User: How can a small protein grip a site where greasy methionines lie beside positively charged arginines? The target is a META domain-containing protein from Arthrobacter, and the binder is a 91-residue minibinder.

Target: MSDADDVAGRFWGDDERPGHPWLRFSEDGRVHGSDGCNMLSGPWRSVGDAVEVGPMMTTRRYCEGVDTWLSGVESVRVDGGELLAFGADGARIGALRASAPS

Starting binder: DSYEFIEVGDEKEYDSLEEVLDFALKLLKEEGYLEDVKEIIEYIEEYEELPEAAVQLRFKYDGKNYLLEVVFLKTESGKYIPAMIVLWNED

A model of the two together, with the target as the first chain:
């Protein structure tokens, strides 16, 4: 079960490793992050047991060898220590882990 | 792989991409991310508009390589609203 309290103000993924995706949800209904190459920014809102994300604005640089699957995100759901990401037609496209404490 | 990121929160409209780039460079200076914006503005003539509402400028300043990207919204009247500014250090 996911709602606004599960994502608001939280960070998922890893913004310290090049080529790794991440998302940061702000309490004001904005989400931003990276798909491993380009920056993403857009709205989010809670709908049922999921969080809708987008439409996302993106930067347009090229990164050789980076799997930019997160750019396809349309909704997310928290499941354990992971943020599950879904694209068109509700297809699962990947997952982001909560960052470990350093 | 460092960058500076600004989400533009107003809805000011500009008539050209040159004006959008000028706005972005001046905002980056106001935030303390760049200096000597006048020199950088002289390089704006070599920017690249990309499909789907972005513009890019690559430049060298103070011995470092930068990529400025401005993502914008395009109004029905053909005006530009800057929305997201990212300054990448490409060194």

Advisor: It needs to cover the methionines while offering the arginines polar partners. The starting binder lays a sheet across target Met39, on a strand, and a target loop running from Met57 to Arg61. Nonpolar side chains meet the methionines, while glutamates and a glutamine reach arginine side chains or loop backbone. All structures and binding effects here come from computation, not experiment.

User: Call the best design so far the parent. How would a binder with leucine 50 to tyrosine, glutamate 52 to lysine and leucine 73 to tyrosine compare?

Advisor: Likely worse than the parent. Binder Glu52 pairs with target Arg60 and hydrogen-bonds to it through backbone. Lys52 reaches target Met57 and Thr58 but puts positive charge near that arginine. Tyr50 loses the leucine's contact with Arg60, while Tyr73 settles against Met57. Repulsion is a plausible cause, though the replacements are not separated.

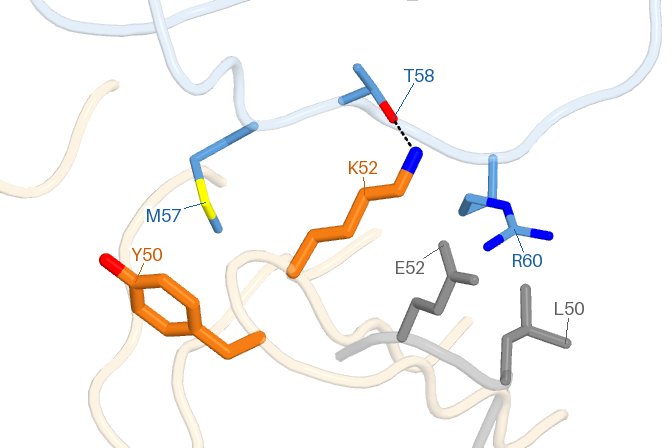
Glutamate 52 to lysine and leucine 50 to tyrosine near target Met57, Thr58 and Arg60, with the old binder overlaid on the new pose, old side chains gray, new ones orange and target residues blue. These views use one predicted model apiece and draw its polar contacts as dashes; the text goes by what most predictions agree on, which may be fewer bonds.

User: Does valine 71 to phenylalanine weaken binding?

Advisor: Yes, it is predicted to be far weaker. Binder Val71, on the fourth strand, rests against target Met57 and Thr59. The mutant has no reliable pose, so crowding by the ring is only an inference.

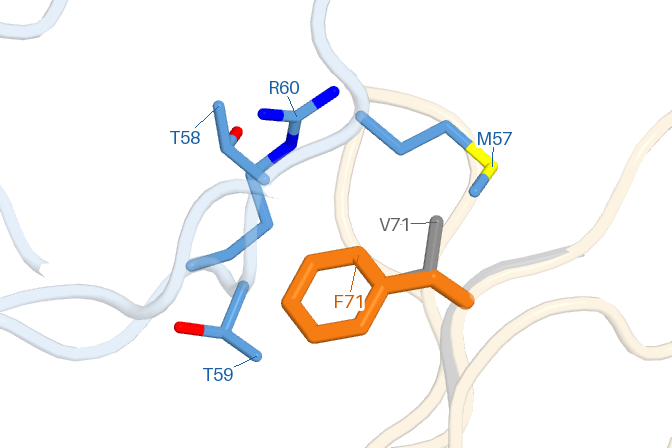
Valine 71 to phenylalanine, overlaid on the parent's pose beside target Met57 through Arg60.

User: True or false: glutamate 7 to glutamine makes a weaker binder.

Advisor: True, by prediction. On the binder's first strand, Glu7 forms a salt bridge with target Arg30 and a hydrogen bond with Ser41. Gln7 keeps neither, and neighboring contacts rearrange. The side chains are similar in size, so the charge probably matters.

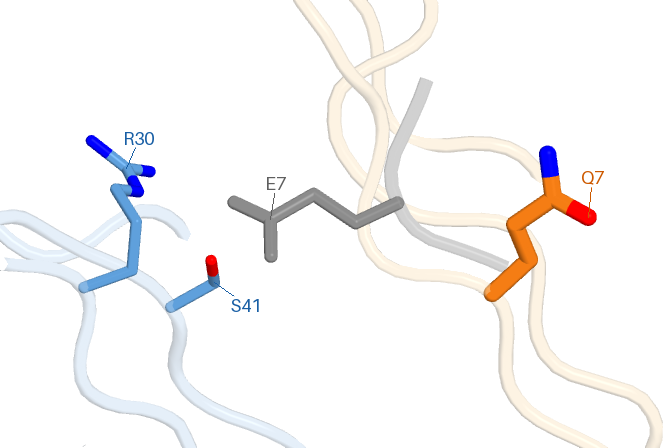
Glutamate 7 to glutamine, with target Arg30 and Ser41.

User: Could valine 71 to methionine give a tighter hold?

Advisor: No, the modelled hold is looser. Met71 finds no lasting contact, the binder shifts, and its Gln56 and Glu69 lose hydrogen bonds to the backbone of target Arg60 and Arg61, respectively. Even a flexible side chain seems too large here.

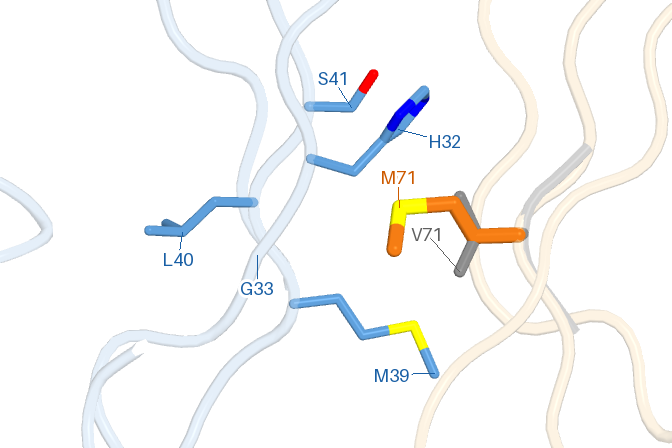
Valine 71 to methionine, with the old binder overlaid on the new pose near target His32, Met39 and Ser41.

User: Predict the consequence of glutamate 52 to serine, glutamate 69 to tyrosine and valine 86 to tryptophan.

Advisor: Probably much weaker engagement, and no dependable pose emerges. The binder gives up Glu52's salt bridge partner role toward target Arg60 and the glutamate at 69 that bonds to the loop backbone. A large ring also replaces Val86, which sits against target Met39 and Thr59. Any of these could be responsible.

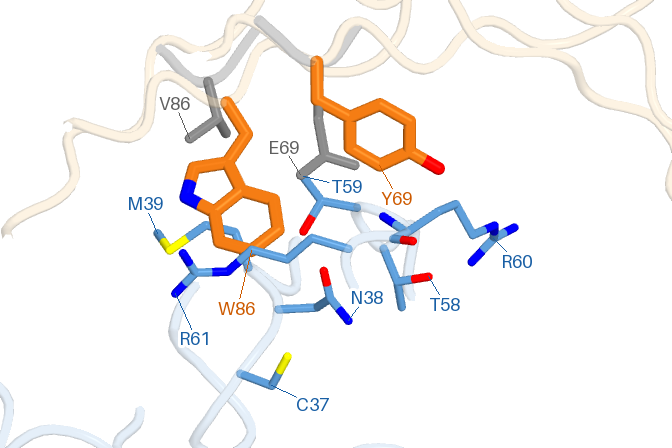
Glutamate 69 to tyrosine and valine 86 to tryptophan, overlaid on the parent's pose near target Met39 and Thr59 through Arg61.

User: Were the binder to carry glutamine 56 to aspartate, how would it fare?

Advisor: Likely worse than the parent. Binder Gln56, on the third strand, hydrogen-bonds to the backbone of target Arg60. Asp56 holds no contact, and Glu69 loses its bond to Arg61, although Glu52 gains Met57 and Thr58. An acid looks attractive near arginines, but this position apparently needs glutamine's reach or its amide.

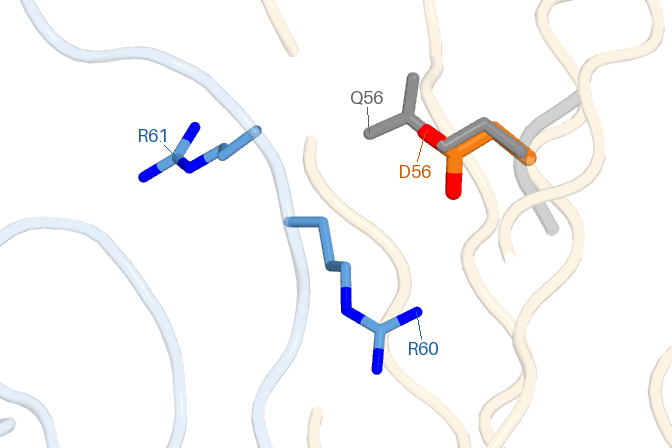
Glutamine 56 to aspartate, with target Arg60 and Arg61.

User: Is the mutant with proline 51 to glutamine, glutamate 69 to glutamine and tryptophan 88 to aspartate a weaker binder?

Advisor: Yes, it is computed to be weaker. Binder position 51 stays clear of the target, and Gln69 keeps the backbone bonds but less of the packing. Asp88 trades tryptophan's cover of target Met39 and Arg61 for a salt bridge to Arg61, while binder Asp1 loses its own bridge there and Met84 leaves Met39. Exposing that methionine may be the cost, though no replacement is isolated.

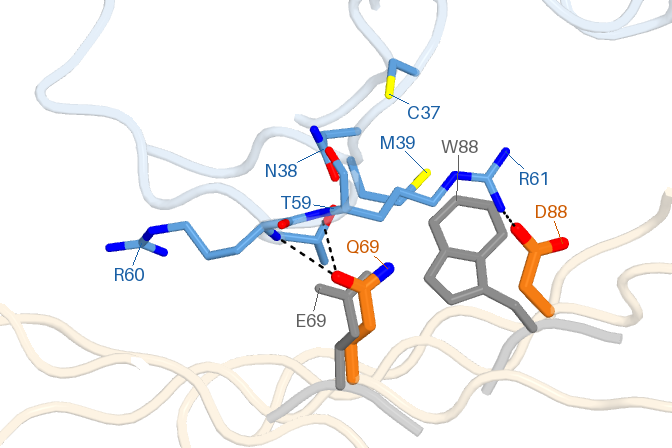
Glutamate 69 to glutamine and tryptophan 88 to aspartate, near target Met39 and Thr59 through Arg61.

User: True or false: valine 71 to isoleucine weakens binding.

Advisor: True, in the model. Ile71 keeps target Met57 but touches Thr58 instead of Thr59, and binder Glu69 again loses its bond to Arg61. With phenylalanine and methionine also faring worse, the space seems to fit nothing larger than valine.

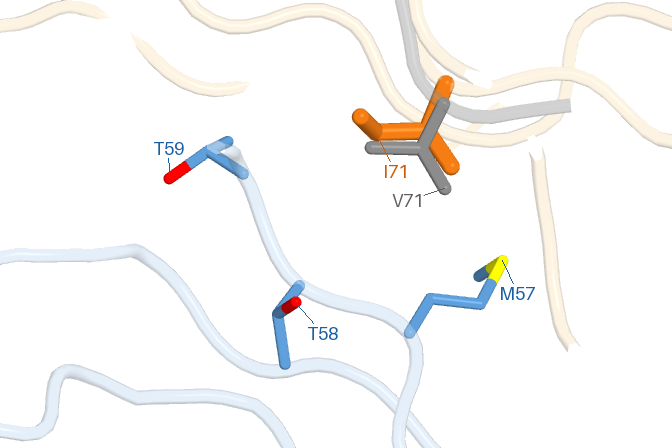
Valine 71 to isoleucine, with target Met57, Thr58 and Thr59.

User: Could glutamine 56 to valine tighten the hold?

Advisor: No, a far looser hold is expected. Valine cannot supply the side-chain hydrogen bond to target Arg60. The pose moves, and binder Glu7 and Glu69 lose bonds to Ser41 and Arg61, despite added contact with Met57. As with aspartate, the loss of glutamine's bond seems to unsettle others.

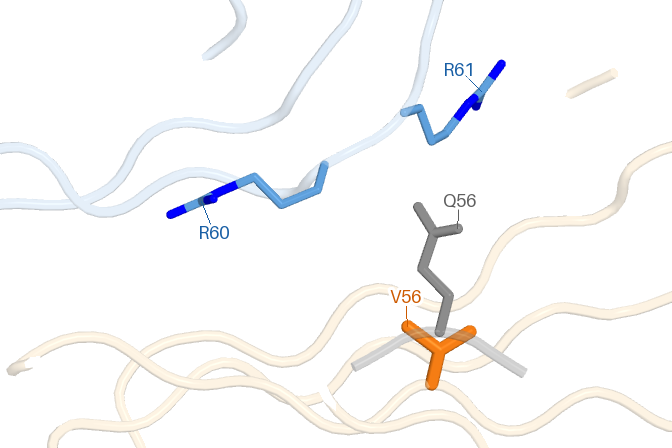
Glutamine 56 to valine, with target Arg60 and Arg61.

User: What follows from tyrosine 3 to isoleucine, alanine 54 to proline and glutamate 69 to glutamine?

Advisor: Probably far weaker engagement, with no trustworthy pose. Binder Tyr3 normally covers part of target Met39, and Ala54 just grazes Arg60. Proline lacks the backbone NH used in strand pairing, so it may disrupt the sheet, but blame cannot be assigned among these replacements.

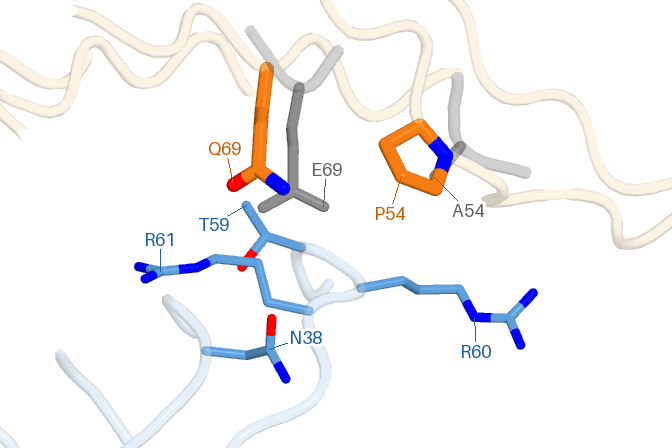
Glutamate 69 to glutamine and alanine 54 to proline, near target Asn38 and Thr59 through Arg61.

User: How would alanine 54 to valine fare against the parent?

Advisor: Likely better, and this mutant becomes the parent. Where alanine hardly reaches target Arg60, binder Val54 lies against it, and Glu52 gains contact with Met57 and a hydrogen bond to the Thr58 backbone. Valine suits a strand and plausibly fills a gap beside the arginine's hydrocarbon stem.

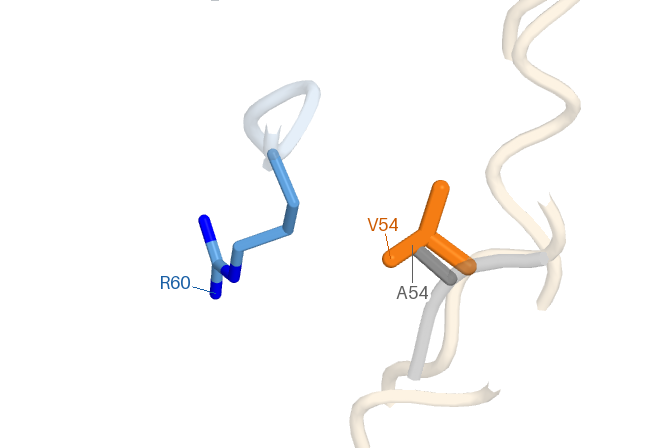
Alanine 54 to valine, with target Arg60.

User: Does glutamate 46 to valine make this parent a weaker binder?

Advisor: Not weaker, just about equivalent in the prediction. Neither side chain at this position on the binder's second strand keeps contact with the target. The replacement is not carried forward.

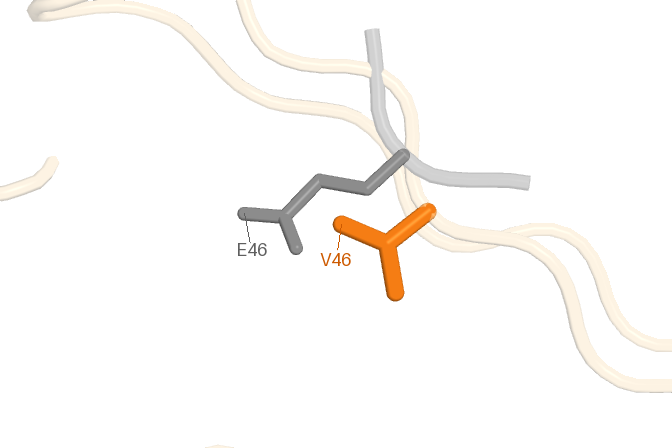
Glutamate 46 to valine, with no target residue near enough to draw.

User: True or false: phenylalanine 5 to aspartate, glutamate 52 to phenylalanine and glutamate 69 to arginine together weaken binding.

Advisor: True, and the predicted drop is large, leaving no credible pose. In the parent, Phe5 covers target His32 and Met39, while Glu52 and Glu69 bond to the loop backbone. The mutant swaps that ring for a charge, removes both acids and brings an arginine toward the target's own. Each could plausibly hurt.

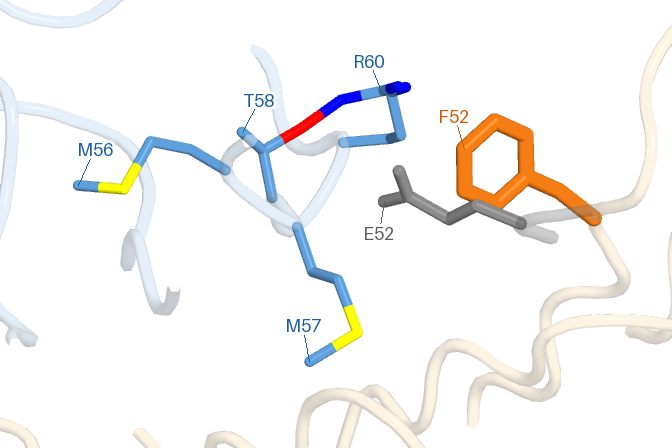
Glutamate 52 to phenylalanine, overlaid on the parent's pose near target Met56, Met57, Thr58 and Arg60.

User: Could glutamate 31 to lysine, tyrosine 43 to lysine and tyrosine 47 to isoleucine give a tighter hold?

Advisor: Yes, the computed hold is tighter, and all three pass into the new parent. Binder positions 31, in the helix, and 43, on the second strand, have no persistent target contact before or after. Position 47 touches target Arg60 as either tyrosine or isoleucine. The contacts do not explain the gain, and no single replacement can take credit.

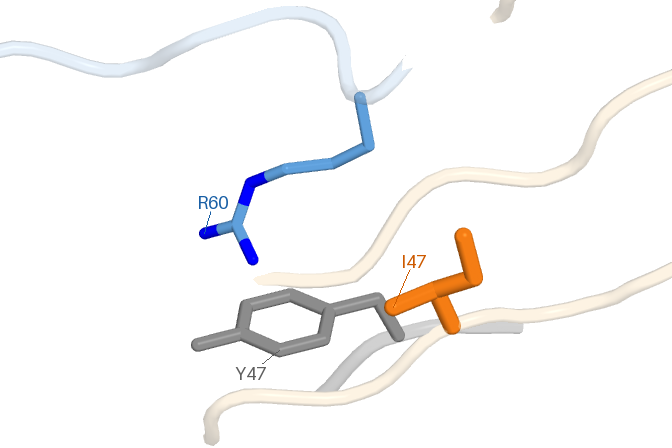
Tyrosine 47 to isoleucine, with target Arg60.

User: Predict the effect of valine 20 to alanine, isoleucine 41 to glycine and alanine 53 to valine.

Advisor: Probably weaker engagement. None of these binder positions holds onto the target in either design, so contacts offer no explanation. Trimming the helix residue at 20 and the loop residue at 41 might loosen the binder's own fold.

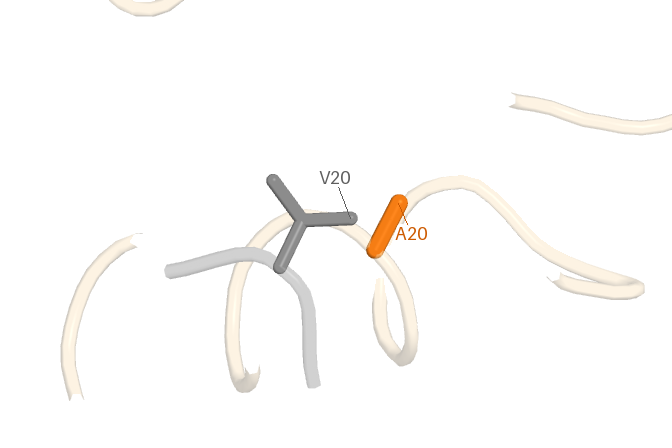
Valine 20 to alanine, with no target residue within drawing range.

User: How would glutamate 45 to lysine, glutamate 46 to valine and phenylalanine 72 to serine fare?

Advisor: Likely on par with the parent, which stays. Binder positions 45 and 46 remain out of contact. Ser72 gives up phenylalanine's faint touch on target Met57, and Glu52 loses its bond to Thr58, with little apparent net cost.

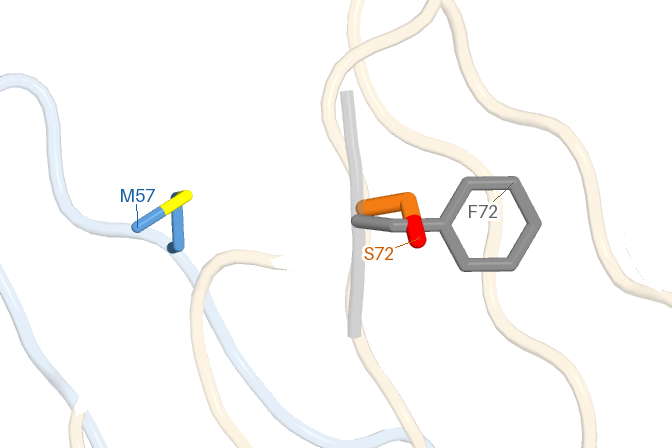
Phenylalanine 72 to serine, with target Met57.

User: Which design comes out best, and what does this target want?

Advisor: The best carries alanine 54 to valine, glutamate 31 to lysine, tyrosine 43 to lysine and tyrosine 47 to isoleucine. It is predicted to bind far better than the start, with a confidently modelled interface.

Final binder: DSYEFIEVGDEKEYDSLEEVLDFALKLLKEKGYLEDVKEIIEKIEEIEELPEAVVQLRFKYDGKNYLLEVVFLKTESGKYIPAMIVLWNED

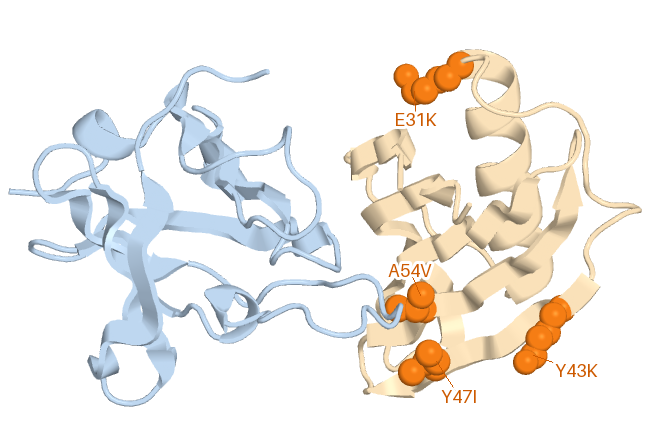
The whole final complex, with the target pale blue, the binder pale orange and side chains that differ from the start as orange spheres.

The predictions favor nonpolar cover for the target's methionines: binder Tyr3, Phe5, Met84, Val86 and Trp88 around Met39, and Val71, Leu73, Ala83 and Met84 around Met57. Target Arg60 takes both kinds of partner, with Val54 and Ile47 alongside it and Glu49 and Glu52 meeting its charge. Binder Glu7 pairs with target Arg30 and Asp1 with Arg61, while Gln56 and Glu69 hydrogen-bond to the loop backbone.

Single replacements give the clearest guidance, favoring valine at 54 and 71, glutamine at 56 and a negative charge at 7. The predictions argue against enlarging 71 or shortening 56. More tentatively, since these changes come in combinations, they disfavor positive charge facing the target's arginines, proline in the third strand and stripping aromatic cover from Met39.